The target is crossover junction endodeoxyribonuclease RuvC from Chloroflexota.

Target sequence: MATGQAHTDALIVLGIDPGIAITGYGIVRVQGRDHTSLGFGAIRAPERLSRGERLLTIYRGLLQVIREWRPHEVAVEDFYAGHVRAAVAIGEARAMALLAAAQAELPVSLYKPLEVKQFVTSYGQGSKEQVQEMVRVLLELAEPPQPADAADALAVALCHCFRRASTPGRPGLSLTKGRGVRP

Starting minibinder sequence: MAFEAFFLVAVARRVAAARRLTPRQRARFDRLAGPDAEHYINTLDAAGLRRYIRELYSLLLSLVLGDPQ

Computed backbone of the complex, before any changes:
């Protein structure tokens, strides 16, 4: 192929919905105008494990997903819980996603829940089922993705695809501006 | 931004084909995602694309989730 059409090359995005008990993941391929789900699922860290063992389970699971799907970019939901213990648990799970991406030398973008849900549903308060249905429609899936955590992760990946397309390419020296950057 | 607009037009067309649209939805769909949409996208500058994409999201949400009140 002598075209050299870089924007027709496939881009593979890994979306992650962090959680200590269940971490969702979703893989979206963008090629030309096509957005396709390549896979999705969840990493479950059993409650009987110590906190360190649960975090290791999440980290190793995400490394396996990265090895299997070879994404180019990672998108992670930046959830803030109002309750201290919940905020810590979510932050620890998110840290494992960041660490896995760093180990794989992949760029990471963070997205707030309202960005992800508004991007997918516009109402900002759609039910889990509404998010699953919207993701199904956007990615042309036969069934709404299961579990709901995987649908959330696909929504994160889609949000990234749209925000990335609005800011094509990477900045020269800078990371992605206006996302995860101090105001 | 053109990629996002092309993608949303394609999704809107698929959703509209699978359901009955109200007259208001039909009018919005015809204006935003009609046969000339891809041509129109290629004529827009960055500001025009941002406005158009916002309208495409609004249309798509109406088609998928129903009109807000």
């Amino acid at each position: 192929m002598a075209t050299g059409q870089a924007h027709t090359d496939a881009l593979i995005v890994l979306g992650i919905d962090p959680g200590i008990a269940i971490t969702g993941y979703g893989i979206v391929r963008v090629q030309g105008r096509d957005h396709t789900s390549l896979g999705f699922g969840a990493i479950r860290a059993p409650e009987r494990l110590s906190r360190g063992e649960r975090l290791l389970t999440i980290y190793r699971g995400l490394l396996q997903v990265i090895r299997e799907w070879r994404p180019h970019e990672v998108a992670v939901e930046d959830f803030y819980a109002g309750h201290v213990r919940a905020a810590v648990a979510i932050g620890e799970a998110r840290a494992m996603a960041l660490l896995a991406a760093a180990q794989a030398e992949l760029p990471v973008s963070l997205y707030k829940p309202l960005e992800v849900k508004q991007f997918v549903t516009s109402y900002g308060q759609g039910s889990k089922e509404q998010v699953q249905e919207m993701v199904r429609v956007l990615l042309e899936l036969a069934e709404p993705p299961q579990p709901a955590d995987a649908a959330d992760a696909l929504a994160v990946a889609l949000c990234h695809c749209f925000r990335r397309a609005s800011t094509p390419g990477r900045p020269g020296l800078s990371l992605t501006k206006g996302r995860g950057v101090r105001p | 931004m053109a990629f996002e607009a092309f993608f949303l037009v394609a999704v809107a067309r698929r959703v509209a084909a699978a359901r009955r649209l109200t007259p208001r939805q039909r009018a919005r769909f015809d204006r935003l995602a009609g046969p000339d949409a891809e041509h129109y996208i290629n004529t827009l500058d960055a500001a025009g694309l941002r406005r158009y994409i916002r309208e495409l999201y609004s249309l798509l949400l109406s088609l998928v989730l129903g009109d807000p009140q």

Every structure and binding outcome here is computed rather than measured.

How does a mutant with R14K and P68I compare with the starting design, the initial reference? The binder's R14, in helix 1, rests against the target's E140 and forms a salt bridge with it, while its loop residue P68 touches the target's Y123.

Result: The mutant underperforms in silico and is set aside. It has no reliable predicted placement on the target. Lysine keeps the charge but may pair less well with E140 than arginine does, though either edit could be responsible.

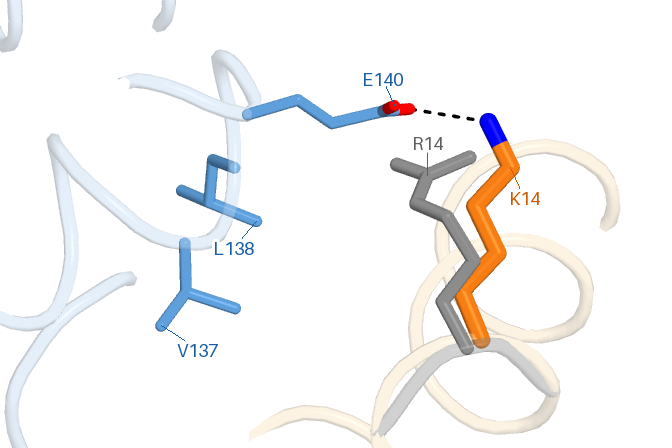
R14K near the target's V137, L138 and E140, with the old side chain gray, the new one orange and target residues blue. In every panel, a dashed line is a polar contact in that particular model; the text counts only contacts that most of the models share.

What does L65R do in the binder's helix 4, where leucine lies against the target's Y123 and Q130?

Result: It gives a poorer predicted binder whose position on the target is uncertain. A charged side chain may suit this spot less well than a hydrophobic one.

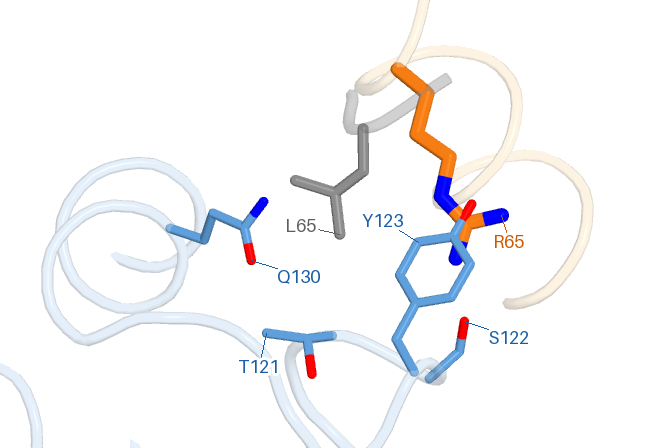
L65R overlaid on the reference pose, with the target's T121, S122, Y123 and Q130.

What happens when F6W and L61T are combined? The binder's F6, in helix 1, touches the target's R33, and its L61, in helix 4, meets the target's M134.

Result: This mutant is expected to be a weaker binder, and no dependable complex emerges. Small, polar threonine may cover M134 poorly, but its effect cannot be separated from that of F6W.

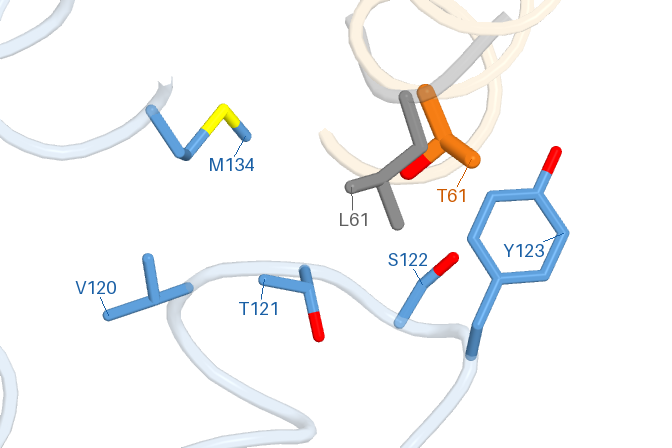
L61T overlaid on the reference pose, with the target's V120 to Y123 and M134.

How does R14H fare, replacing the binder's salt-bridge partner for the target's E140?

Result: It underperforms the reference in silico, with no trustworthy binding arrangement. Histidine is shorter and mostly uncharged at neutral pH, so it probably cannot sustain the salt bridge.

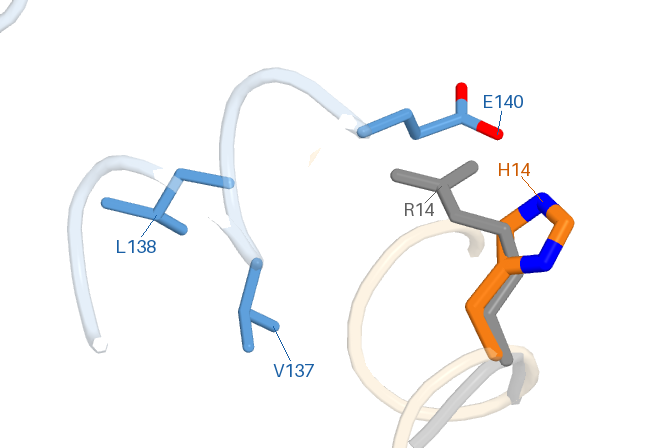
R14H overlaid on the reference pose, with the target's V137, L138 and E140.

What follows from Y57K in the binder's helix 4, where tyrosine leans on the target's F119?

Result: The mutant is a poorer predicted binder, and its contacts cannot be assigned reliably. The starting interface may depend on the aromatic contact with F119.

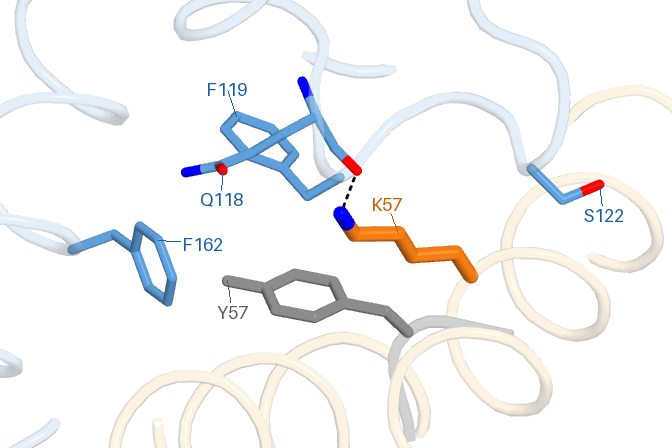
Y57K beside the target's Q118, F119, S122 and F162.

How does the pair E4M and Y57R compare? The binder's E4, in helix 1, lies against the target's F162, and its Y57 against the target's F119.

Result: Weaker binding is expected, and the modelled placement is uncertain. Losing the tyrosine ring may again matter, although E4M could also contribute.

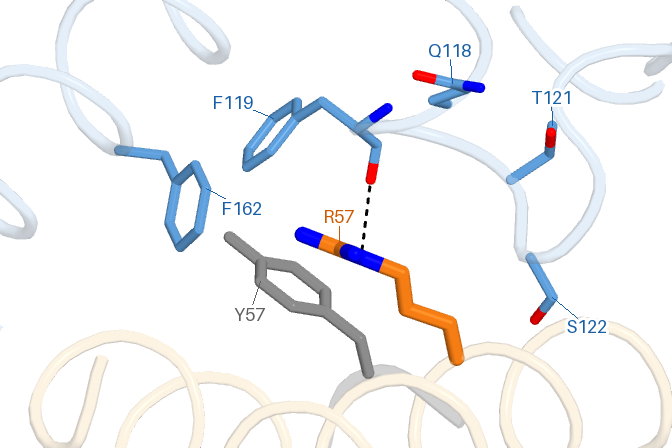
Y57R among the target's Q118, F119, T121, S122 and F162.

What about Y57A, which trims the binder side chain touching the target's F119 to a methyl group?

Result: This mutant also underperforms in silico and lacks a credible bound structure. Since alanine adds no charge, lost packing is a plausible common explanation for the edits at position 57 in this background.

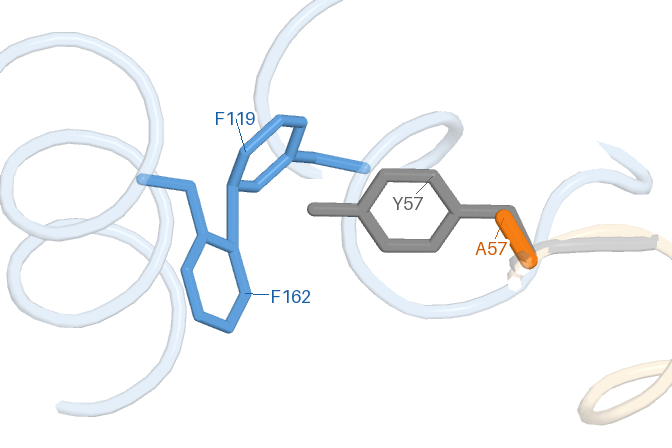
Y57A overlaid on the reference pose, with the target's F119 and F162.

What is the effect of V11I in the binder's helix 1, where valine touches the target's L138?

Result: The edit yields a poorer predicted binder, so the starting design remains the reference. The extra carbon may crowd a snug contact, but there is no reliable structure to confirm this.

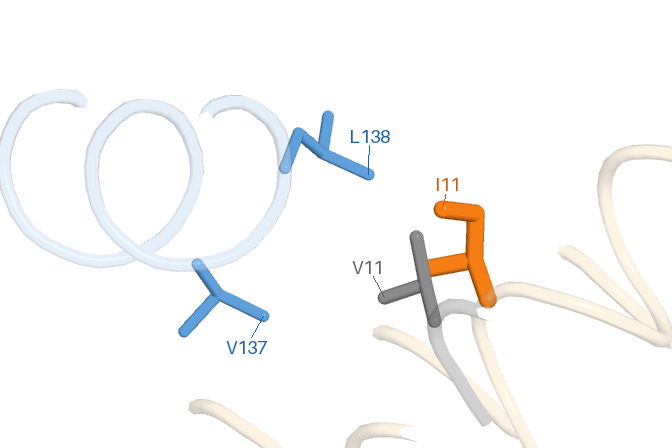
V11I next to the target's V137 and L138.

How does L61W change things in the binder's helix 4, where leucine contacts the target's M134?

Result: The mutant outperforms the reference in silico by a wide margin and becomes the new reference. W61 keeps the M134 contact and also reaches the target's V120, T121, S122, Y123 and Q130. The broad indole ring appears to span the space between a target helix and the neighboring loop, which leucine and threonine are probably too small to fill.

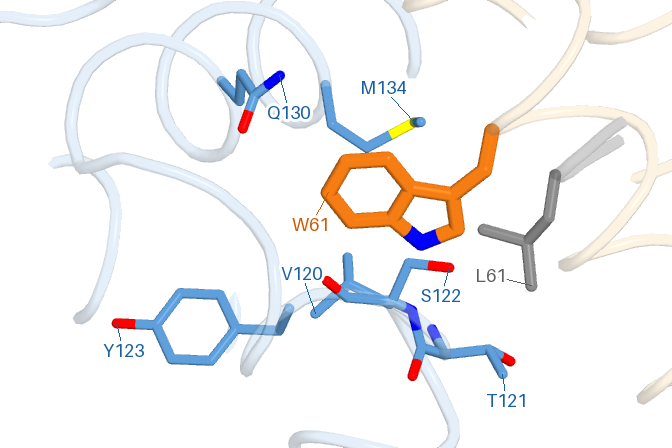
L61W with the target's V120 to Y123, Q130 and M134.

With W61 in place, what does L65F do? The binder's L65 now touches the target's Q130 and E133.

Result: This is a better predicted binder, and L65F joins L61W in the reference. F65 retains both contacts and adds the target's M134. An aromatic ring plausibly suits the methionine and the nonpolar stems of its neighbors, as the charged arginine tried earlier may not.

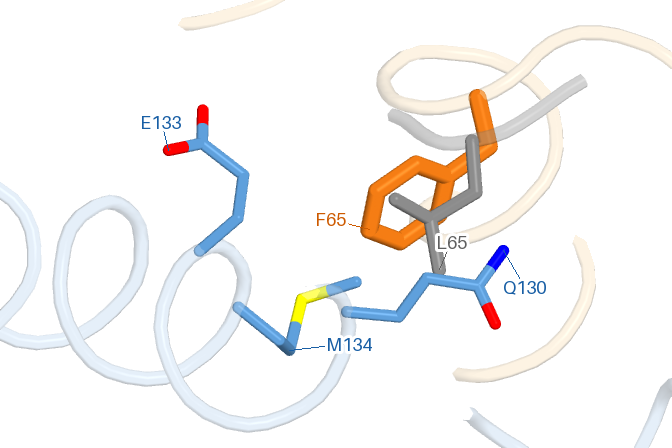
L65F alongside the target's Q130, E133 and M134.

What comes of F7L in the binder's helix 1, where phenylalanine sits among the target's H35, L138 and F162?

Result: The mutant is expected to be a much weaker binder and is dropped. L7 touches the target's R33, H35 and F162 but misses L138. The binder's V11 also loses L138, and its F3 loses H35 and F162, although its L8 picks up F162. The F7 ring therefore seems to seat the whole helix against this patch.

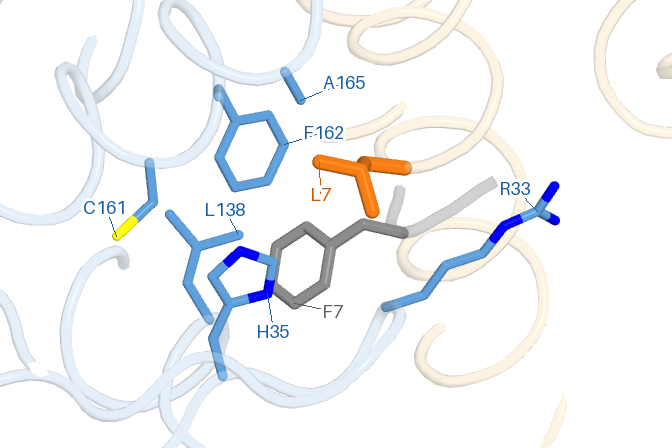
F7L surrounded by the target's R33, H35, L138, C161, F162 and A165.

How does W61S fare? In the current reference, the binder's W61 contacts the target's V120, Y123, Q130 and M134.

Result: It underperforms in silico, so tryptophan stays. S61 touches only Y123, which supports the inference that this site rewards a large side chain.

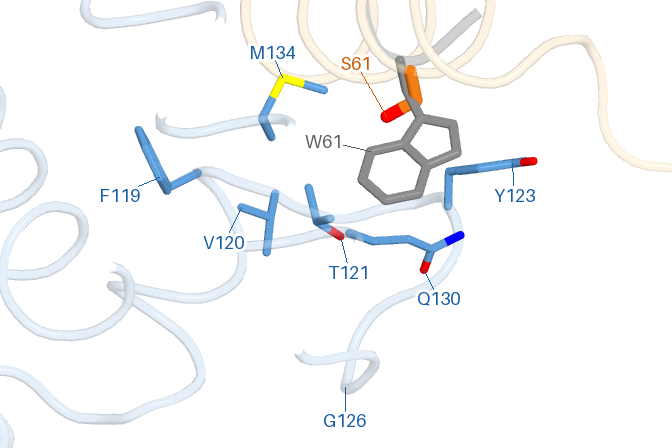
W61S with target residues including V120, Y123, Q130 and M134.

What happens with F3E and Y57K together? The binder's F3, in helix 1, rests on the target's R33, H35 and F162, and its Y57 on the target's Q118 and F119.

Result: Stronger binding is expected, and both edits pass into the reference. E3 forms a salt bridge with R33, while K57 stays against F119 and hydrogen-bonds to the backbone of Q118. Elsewhere, the binder's E4 gains F119, its W61 gains the target's S122 and G126 but loses V120, and its P68 leaves Y123.

The new polar interactions may outweigh the lost aromatic packing. Y57K alone underperforms in the starting design, so either lysine works once W61 and F65 anchor the helix, or F3E offsets its cost. Neither edit can be credited separately.

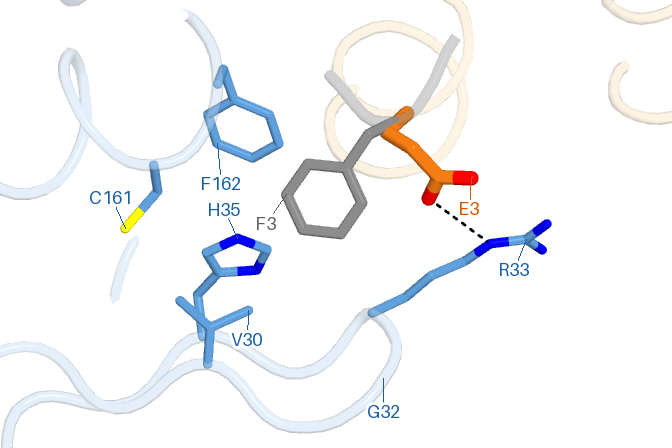
F3E near target residues including R33, H35 and F162.

How does a mutant with F7A and K57H compare? The binder's F7 contacts the target's H35, L138 and F162, and its K57 touches the target's F119 and bonds to the Q118 backbone.

Result: It is a far poorer predicted binder. A7 keeps only F162, and H57 stays on F119 while moving its hydrogen bond to that residue's backbone. The binder's E4 loses F119, and new contacts from its E3, L8 and R54 to the target's A165, F162 and Y123, respectively, do not compensate. Given F7L, removing the F7 ring is a likely cause, though K57H may share the cost.

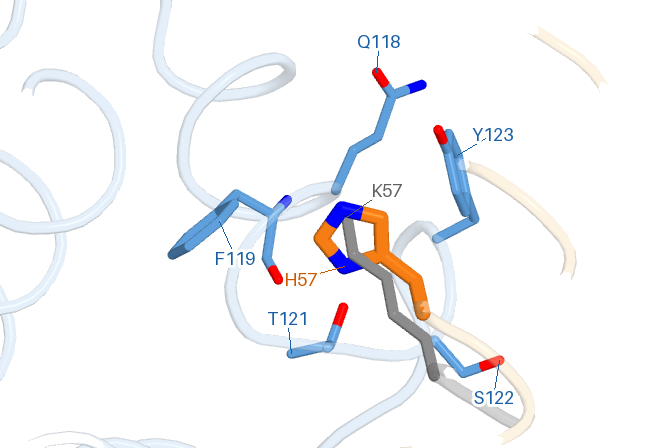
K57H beside the target's Q118, F119, T121, S122 and Y123.

What do E4D and W61S do in combination? The binder's E4 lies against the target's F119 and F162, and its W61 against the target's T121, S122, G126, Q130 and M134.

Result: In silico, the mutant underperforms by a large margin. D4 reaches only F162, and S61 trades the tryptophan's packing for a hydrogen bond to the T121 backbone. The binder's K57 loses its bond to the target's Q118, while its L8 gains F162. The missing indole probably explains part of the drop, and the shorter aspartate may add to it.

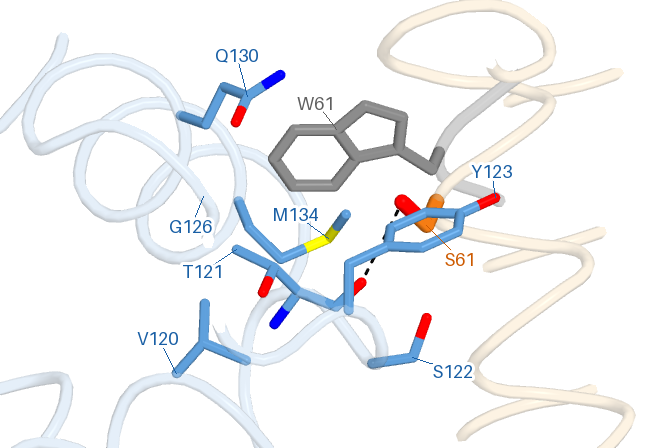
W61S among the target's V120 to Y123, G126, Q130 and M134.

What is the outcome of E4M with S58L? The binder's E4 touches the target's F119 and F162, while its S58, in helix 4, only grazes the target's S122 and Y123.

Result: The mutant is expected to be a weaker binder, and the reference stands. M4 keeps both aromatic neighbors and L58 settles against S122, so the contacts do not explain the decline.

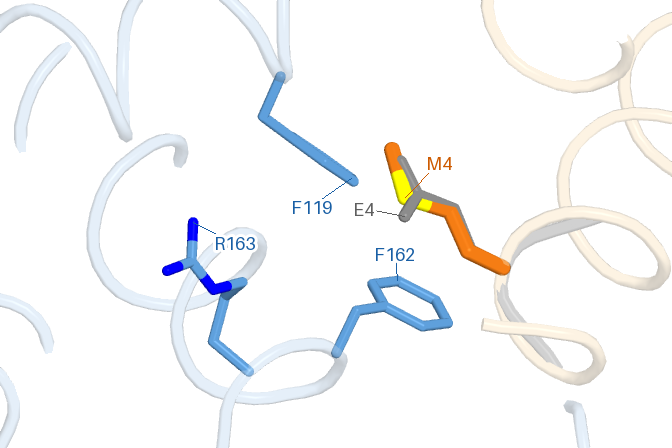
E4M next to the target's F119, F162 and R163.

The best design overall carries F3E, Y57K, L61W and L65F. It is a far better predicted binder than the starting design, and its interface is modelled with confidence.

Final sequence: MAEEAFFLVAVARRVAAARRLTPRQRARFDRLAGPDAEHYINTLDAAGLRRYIRELKSLLWSLVFGDPQ

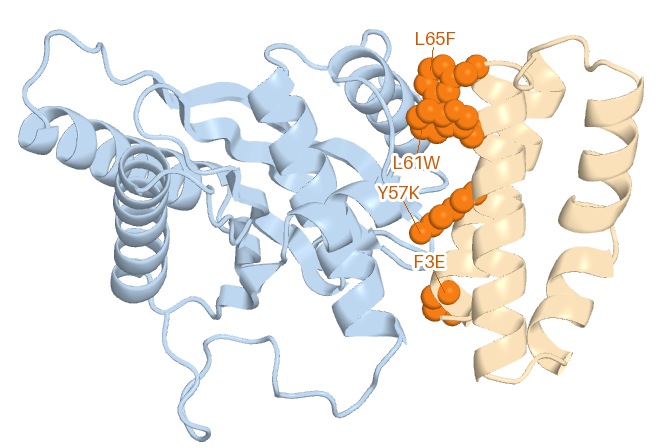
The final complex, with the target pale blue, the binder pale orange and side chains that differ from the start as orange spheres.

The predictions favor a binder with large aromatic anchors on helices 1 and 4. Tryptophan at binder position 61 gives the clearest gain, bridging the target's loop around T121 and S122 and its helix at Q130 and M134. Phenylalanine at 65 extends that packing, with the binder's L60 and V64 also covering M134. On helix 1, the predictions favor phenylalanine at 7 against the target's H35, L138 and F162, and valine over isoleucine at 11.

Around this core, they favor charged side chains within reach of a partner. Arginine at binder position 14 pairs with the target's E140. Glutamate at 3 and lysine at 57 engage the target's R33 and Q118 backbone, but are supported only as a pair, with W61 and F65 present. Glutamate at 4, against the target's F119 and F162, is worth keeping, although its replacements appear only alongside other edits.

The predictions argue against shrinking binder positions 7 or 61, placing arginine at 65, replacing R14, or removing Y57 from the otherwise unchanged starting design.